# Substitutions in a minibinder against a putative lumazine-binding protein

The surface covered by the binder spanned a helix, several strands and nearby loops of the target, a putative bacterial lumazine-binding protein. It mixed aromatic, aliphatic and charged side chains. Every structure and binding effect described here was predicted by computation, not measured.

Target sequence: MKRYLFFLLLIVSFCLHAQTEDEKAAKQAIIQFFEGFHQKDSAMMQQVVHKDIILQTTFVNKEGKAQLRTQDASGFINAVVSRAESPVWQEKILSYNVQVDGTMANVWTPYEFWLDGKFLHCGVNSFQLFKDNGQWKIIYLIDTRRKQDCKQ

Starting binder, 92 residues: EEEEEEEEDEEEEKLIKKLMKRFEELLKELRKLAKKLNDPKALKQAKNIRKSVLYYVFGDEDFDEEEKIIVLEIQIKRVKKAIKRLKKKKKQ

The two are predicted to dock like this:
Amino acid sequence: MKRYLFFLLLIVSFCLHAQTEDEKAAKQAIIQFFEGFHQKDSAMMQQVVHKDIILQTTFVNKEGKAQLRTQDASGFINAVVSRAESPVWQEKILSYNVQVDGTMANVWTPYEFWLDGKFLHCGVNSFQLFKDNGQWKIIYLIDTRRKQDCKQ
Amino acid sequence: EEEEEEEEDEEEEKLIKKLMKRFEELLKELRKLAKKLNDPKALKQAKNIRKSVLYYVFGDEDFDEEEKIIVLEIQIKRVKKAIKRLKKKKKQ
Repeated sequence: MKRYLFFLLLIVSFCLHAQTEDEKAAKQAIIQFFEGFHQKDSAMMQQVVHKDIILQTTFVNKEGKAQLRTQDASGFINAVVSRAESPVWQEKILSYNVQVDGTMANVWTPYEFWLDGKFLHCGVNSFQLFKDNGQWKIIYLIDTRRKQDCKQ
Repeated sequence: EEEEEEEEDEEEEKLIKKLMKRFEELLKELRKLAKKLNDPKALKQAKNIRKSVLYYVFGDEDFDEEEKIIVLEIQIKRVKKAIKRLKKKKKQ
């Protein structure tokens, strides 16, 4: 009986370790995405982006109406890496909230967007990831954008 | 409420036009001075600043009028600093 309990505790410990490693890896994929974004490095960004990624933004327009915009992923990455040196873009990630279930992960990142030290807007990025051959890749990103109810 | 928002939008659009005109005047002055002084770094800077303004103000719909104004003010300040630096260099 004591040997069955010992093996059960080892199995539970191994499962908790595997879950924790997946959470770290999913978070690291998002960290790398933003490193590439800030460094204007398309290869660094593309390494963690799935070829079938969908990019969207939702916001409330001047008339108070919710809008949804879909962007071409290749166009977005090209715009990011080809931007001028000035003003300097800063996406300031306030926290990373990670959930993993098997080959799927969610990463929720409240953020602020700044240009040359001037605040522009805030929101949240909602990332969906897929574990593709042992590597976490972003398959969907939707963000909110607003100027109200920001910490600034 | 709706009438106030329309008036604010028109005022922001007018300000963008005014800032664009000022920016173009300053950029022309910078290019002229950089040519006179044979300063290729200043000419490259002017080209890059112009590219940035055109991209944010006209090329991408992600920025609203308030954000476009911020970009224009930033880049106008940079052009003014570059002109000041070149005028100081000219006196030496």

Each trial altered the running best and was compared with it. All substitutions were in the binder.

## Trial 1: Asp62→Ser, Asp64→Gln, Glu67→His

Asp62 and Asp64 lay in the loop between binder helices 2 and 3, and Glu67 in helix 3. The start could not be placed reliably on the target, so their contacts were unknown. Removing these acids was computed to be unfavorable. The variant's placement was also uncertain, leaving the cause open.

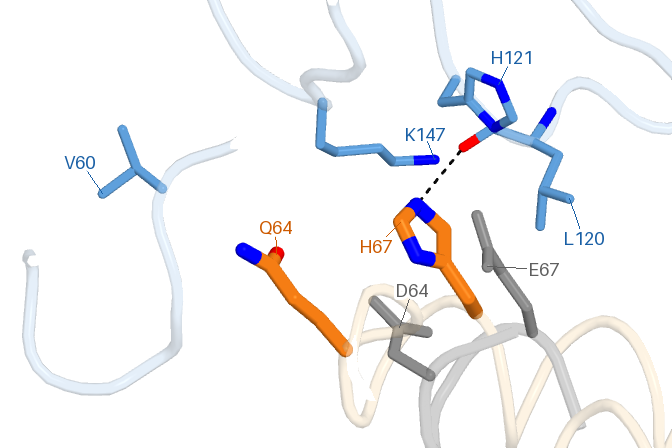
Glu67→His and Asp64→Gln with target Leu120, His121 and Lys147, showing old side chains in gray, new ones in orange and target residues in blue. Here and below, any dashes link polar atoms that lie close in one sampled model; a bond that most other predictions lack is treated as absent in the text.

## Trial 2: Glu5→Gln, Asp64→Glu, Gln75→Leu

These positions, in helix 1, the loop and helix 3, had no established partners. The modelled interaction got weaker, and no dependable arrangement emerged to explain why.

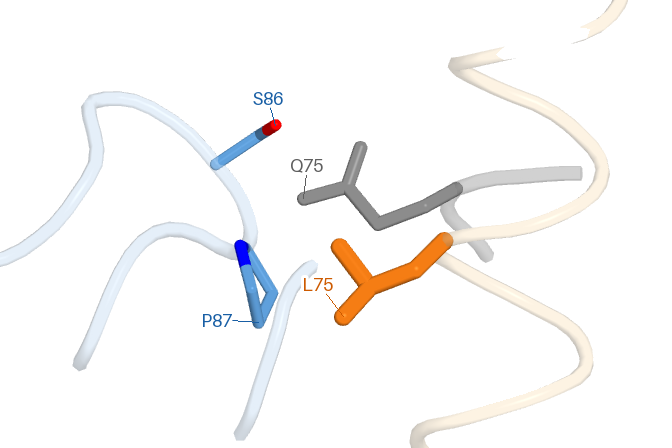
Gln75→Leu with target Ser86 and Pro87.

## Trial 3: Asn48→His, Phe63→Ile

Neither Asn48 in helix 2 nor Phe63 in the loop had known contacts. The pair was computed to be unfavorable, and the binder's position remained unresolved.

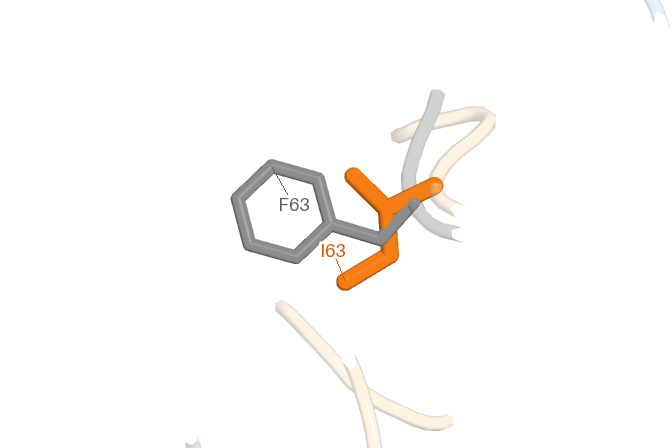
Phe63→Ile, with the old binder laid onto the new pose and no target residue close enough to draw.

## Trial 4: Asp64→Glu, Arg78→Gln

This trial lengthened a loop acid and removed a positive charge from helix 3, both without known partners. A weaker modelled interaction resulted, again with no trustworthy contacts to interpret. The start remained the running best.

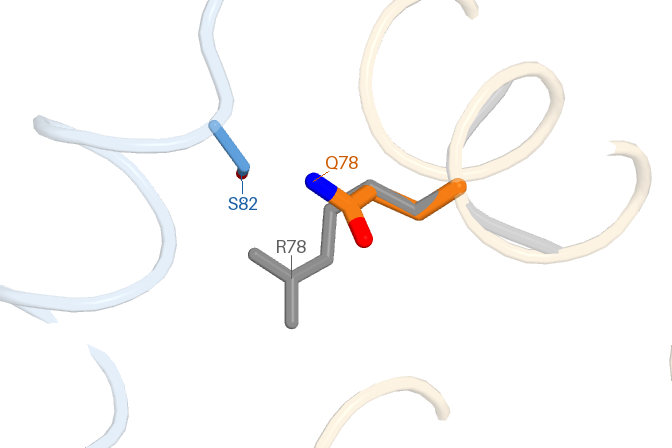
Arg78→Gln with target Ser82, the old binder laid onto the new pose.

## Trial 5: Asp62→Phe

An aromatic ring replaced a loop acid whose surroundings were undefined. The substitution was computed to be favorable and was carried forward.

The binder now took up a well-defined position. Its Phe62 packed against target Trp89, Phe113 and Arg145, and its backbone hydrogen-bonded to Arg145. Burying a ring among aromatic neighbors probably anchored the loop, whereas burying aspartate would have meant costly removal of water from a charge.

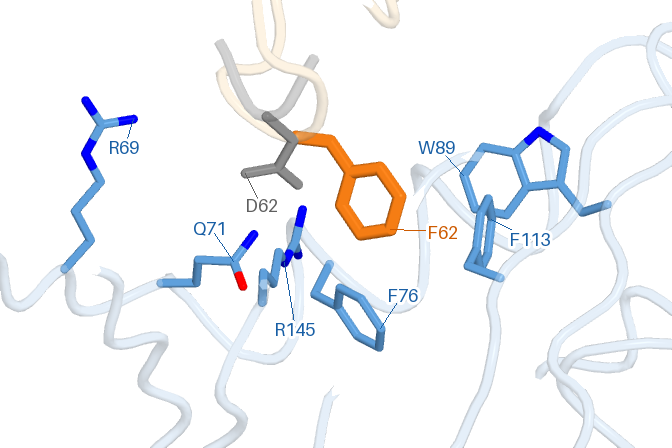
Asp62→Phe with target Phe76, Trp89, Phe113 and Arg145.

## Trial 6: Glu12→Leu, Phe62→Gln

Glu12 in helix 1 formed a salt bridge with target Lys62, while binder Phe62 occupied the aromatic patch. With both replaced, the modelled interaction got weaker. The binder lost its defined placement, plausibly because glutamine could not match the ring's packing, although the missing salt bridge may also have mattered.

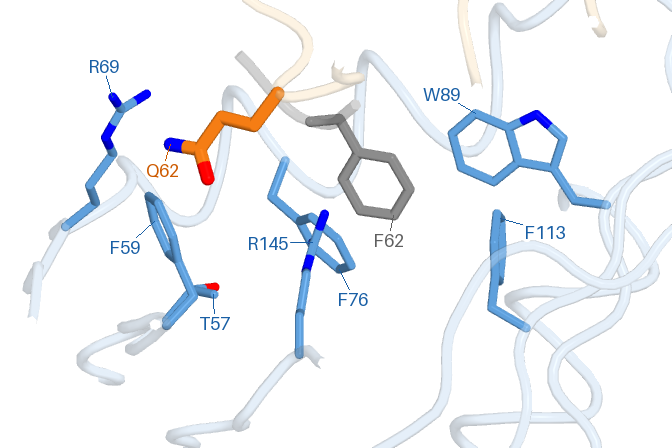
Phe62→Gln with target Phe76, Trp89, Phe113 and Arg145.

## Trial 7: Tyr55→Arg, Asp64→Pro

Tyr55 in helix 2 rested on target Ala79, and binder Asp64 formed a salt bridge with target Lys147. The combination was computed to be strongly unfavorable, and no reliable complex remained. Proline removed a charge and restricted the loop backbone, while arginine brought charge to a nonpolar contact. Either could have been responsible.

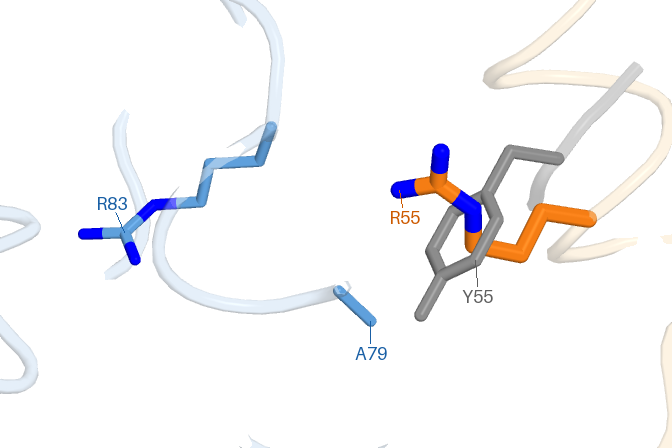
Tyr55→Arg with target Ala79 and Arg83.

## Trial 8: Glu5→Ser, Tyr56→Gln

Glu5 lay against target Lys62, and Tyr56 in helix 2 packed on and hydrogen-bonded to target Trp89. The modelled interaction was essentially unchanged, so the running best stayed.

Binder Ser5 touched target Glu63, while Gln56 only grazed Trp89. Elsewhere, binder Val71 gained packing on target Leu115, while binder Phe62 and Ile74 lost packing on target Arg145 and Pro87, respectively. Neither replaced side chain seemed essential.

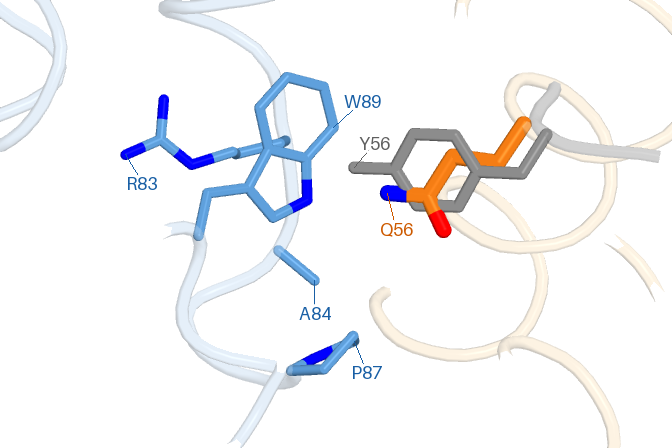
Tyr56→Gln with target Arg83, Ala84, Pro87 and Trp89.

## Trial 9: Asn48→Arg, Gln75→Met, Arg78→Lys

Asn48 brushed target Ala84. In helix 3, Gln75 hydrogen-bonded to the backbone of target Ser86, and Arg78 packed against that serine. The modelled interaction got stronger, and all three substitutions were kept.

Binder Met75 packed on target Ser86 and Pro87. Binder Lys78 kept the packing on Ser86, hydrogen-bonded to it and formed a salt bridge with target Asp116, while Arg48 found no lasting partner. Nonpolar contact with proline and the new charge pair probably outweighed packing lost at binder Phe62 and Ile74, but no substitution was tested alone.

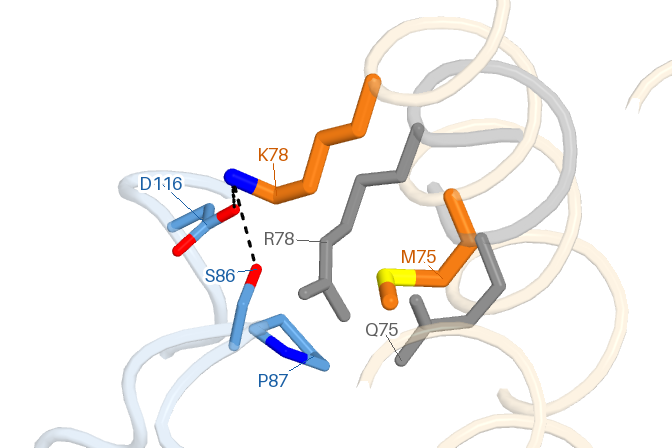
Arg78→Lys and Gln75→Met with target Ser86, Pro87 and Asp116.

## Trial 10: Gln45→Lys, Tyr55→Asn

In helix 2, Gln45 had no persistent target contact, and Tyr55 by now only skimmed target Ala79. This pair was computed to be favorable and entered the running best.

Neither new side chain engaged the target more closely. Binder Ser52 shifted its hydrogen bond from the backbone of target Ser86 to that of Ala84, and binder Ile70 lost contact with target Leu120. The binder may have settled differently, but the contacts gave no clear explanation.

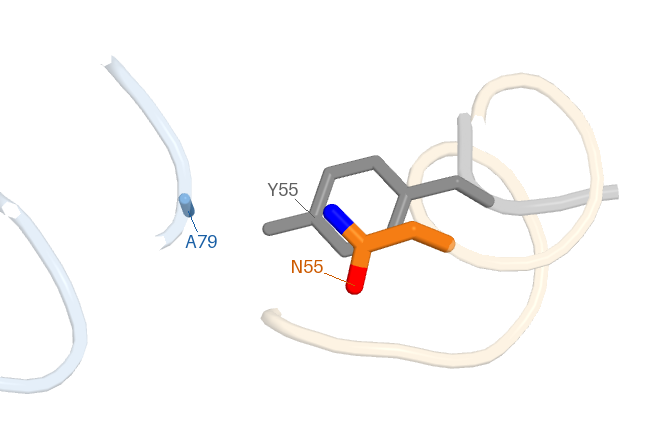
Tyr55→Asn with target Ala79.

## Trial 11: Met20→Ala, Val71→Leu

Met20 in helix 1 had no regular target partner, while Val71 in helix 3 packed on target Leu115. Together the substitutions made the modelled interaction stronger, and both were retained.

Binder Leu71 reached target Pro87 as well as Leu115, and Ala20 stayed out of the interface. Binder Tyr56 gained packing and a backbone hydrogen bond at target Ala79, and binder Lys78 moved its packing from target Ser86 to Asp116. Leucine's longer reach plausibly filled a nonpolar gap, though its effect was not isolated.

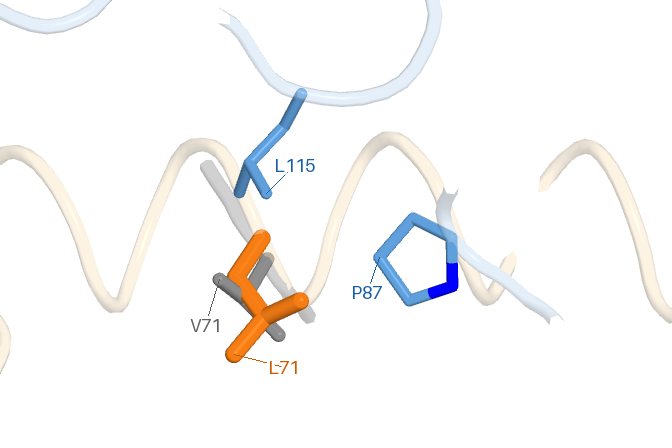
Val71→Leu with target Pro87 and Leu115.

## Trial 12: Glu8→Tyr, Phe62→Gln, Glu67→Trp

Glu8 in helix 1 had no stable target contact. Phe62 nestled among target Phe76, Trp89 and Phe113, and Glu67 lay against target Leu120 and Lys147 while hydrogen-bonding to His121. The modelled interaction got much weaker, and the placement became unreliable. Losing the ring at binder position 62 was again a likely cause, perhaps compounded by bulky tryptophan displacing a hydrogen-bonding acid.

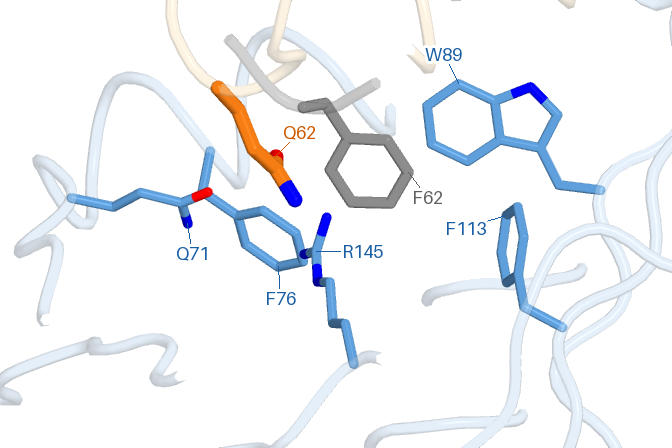
Phe62→Gln with target Phe76, Trp89, Phe113 and Arg145.

## Trial 13: Glu61→Pro

Glu61, in the loop, hydrogen-bonded through its backbone to target Arg69. Proline here was computed to be favorable and was kept.

Binder Pro61 preserved that bond and added packing against Arg69. Binder Tyr56 gained a hydrogen bond to the backbone of target Val80 but lost packing on Arg83. Proline limits backbone motion, so it may also have steadied the loop carrying binder Phe62.

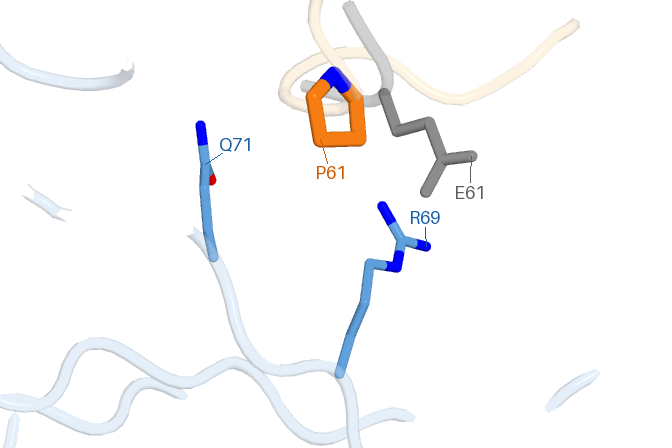
Glu61→Pro with target Arg69 and Gln71.

## Trial 14: Glu65→Leu

Glu65, early in helix 3, had no sustained contact with the target. Its replacement was computed to be about neutral and was not adopted. Leu65 found no partner either, so its nonpolar surface presumably had nothing to bury against. Binder Tyr56 lost its bond to target Val80 without evident cost.

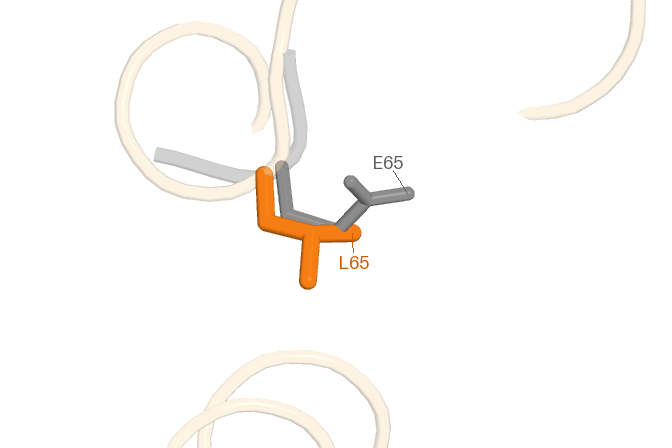
Glu65→Leu, with no target residue close enough to draw.

## Trial 15: Tyr56→Val, Met75→Lys

Tyr56 packed on target Ala79 and Trp89 and hydrogen-bonded to the backbones of Ala79 and Val80. Met75 covered target Ser86 and Pro87. A much weaker modelled interaction followed, with no dependable placement.

Since glutamine had been tolerated at binder position 56, losing tyrosine seemed an incomplete explanation. Short, branched valine may have suited the helix poorly, or lysine may have put charge on a nonpolar contact.

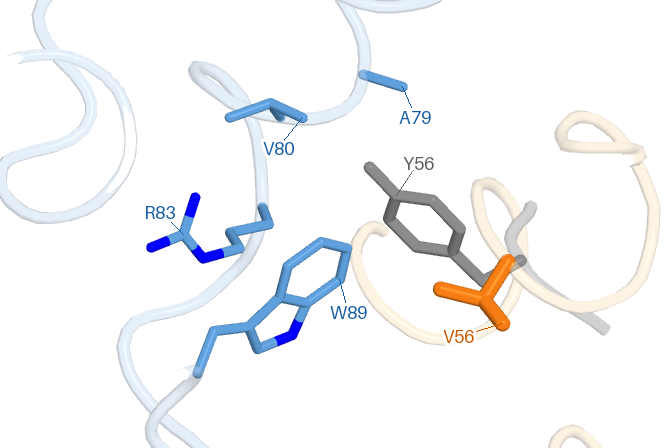
Tyr56→Val with target Ala79, Val80, Arg83 and Trp89, the variant laid onto the earlier design's pose.

## Trial 16: Asp64→Phe, Glu67→Leu

Asp64 formed a salt bridge with target Lys147, and Glu67 contacted target Leu120, His121 and Lys147. Making both hydrophobic was computed to be highly unfavorable. The complex was no longer well defined, probably because neither replacement could complement the lysine's charge or hydrogen-bond to the histidine through its side chain.

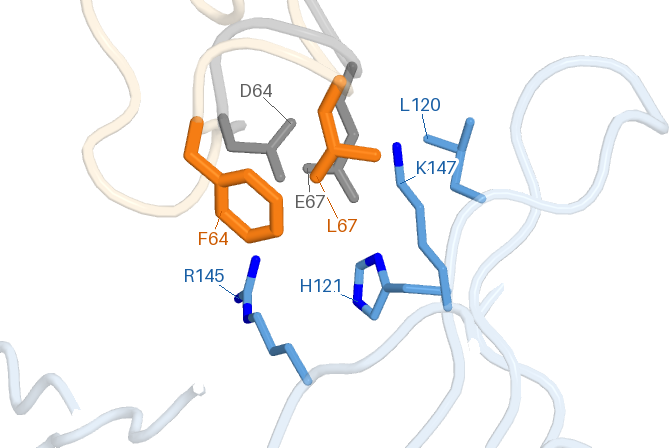
Glu67→Leu and Asp64→Phe with target Leu120, His121, Arg145 and Lys147.

## Trial 17: Glu3→Gly, Lys36→Glu, Tyr56→Gln

Glu3 and Lys36 in helix 1 lacked lasting target contacts, whereas Tyr56 engaged target Ala79, Val80 and Trp89. The modelled interaction stayed about the same, and the running best stood.

Binder Gly3 and Glu36 remained outside the interface. Gln56 packed on Trp89 without the backbone hydrogen bonds, suggesting that those bonds were dispensable.

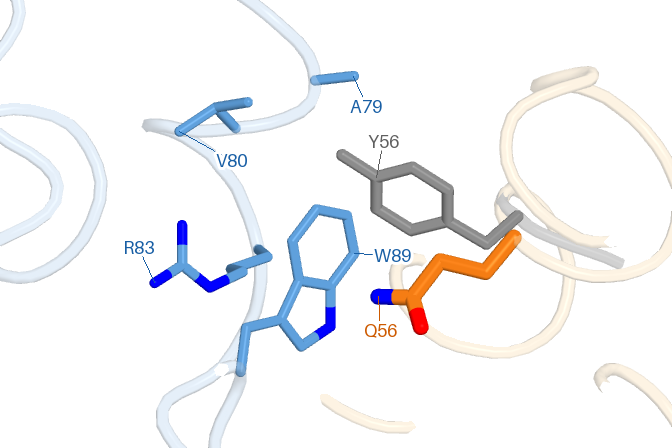
Tyr56→Gln with target Ala79, Val80, Arg83 and Trp89.

## What this target wants from a binder

The overall best design came from trial 13 and carried the substitutions of trials 5, 9, 10, 11 and 13. Its modelled interaction was far stronger than the start's, with a confidently predicted interface.

Final binder: EEEEEEEEDEEEEKLIKKLAKRFEELLKELRKLAKKLNDPKALKKAKRIRKSVLNYVFGDPFFDEEEKIILLEIMIKKVKKAIKRLKKKKKQ

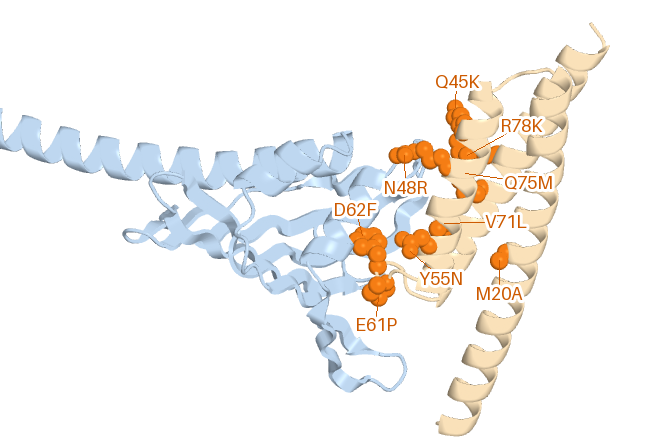
The whole final complex, with the target pale blue, the binder pale orange and side chains that differ from the start as orange spheres.

Above all, the predictions favored an aromatic anchor: binder Phe62 against target Phe76, Trp89, Phe113 and Arg145. Beside it, binder Pro61 packed on target Arg69, and binder Phe63 on target Trp89, Phe113, Leu115 and Leu120. Only Phe62 and Pro61 improved the design as single substitutions.

Along helix 3, the predictions favored nonpolar side chains, with Leu71, Ile74 and Met75 covering the area around target Pro87 and Leu115. Complementary charges bordered this core: binder Lys78 with target Asp116, binder Asp64, Glu66 and Glu67 by target Lys147, and binder Asp9 and Glu12 with target Lys62. Binder position 56 accepted tyrosine or glutamine against target Trp89.

The predictions argued against polar side chains at binder position 62, replacing the acids at 64 and 67, and pairing Val56 with Lys75, although most of this evidence came from combined substitutions. Added hydrophobicity brought no predicted benefit at binder position 65, where it met no target surface.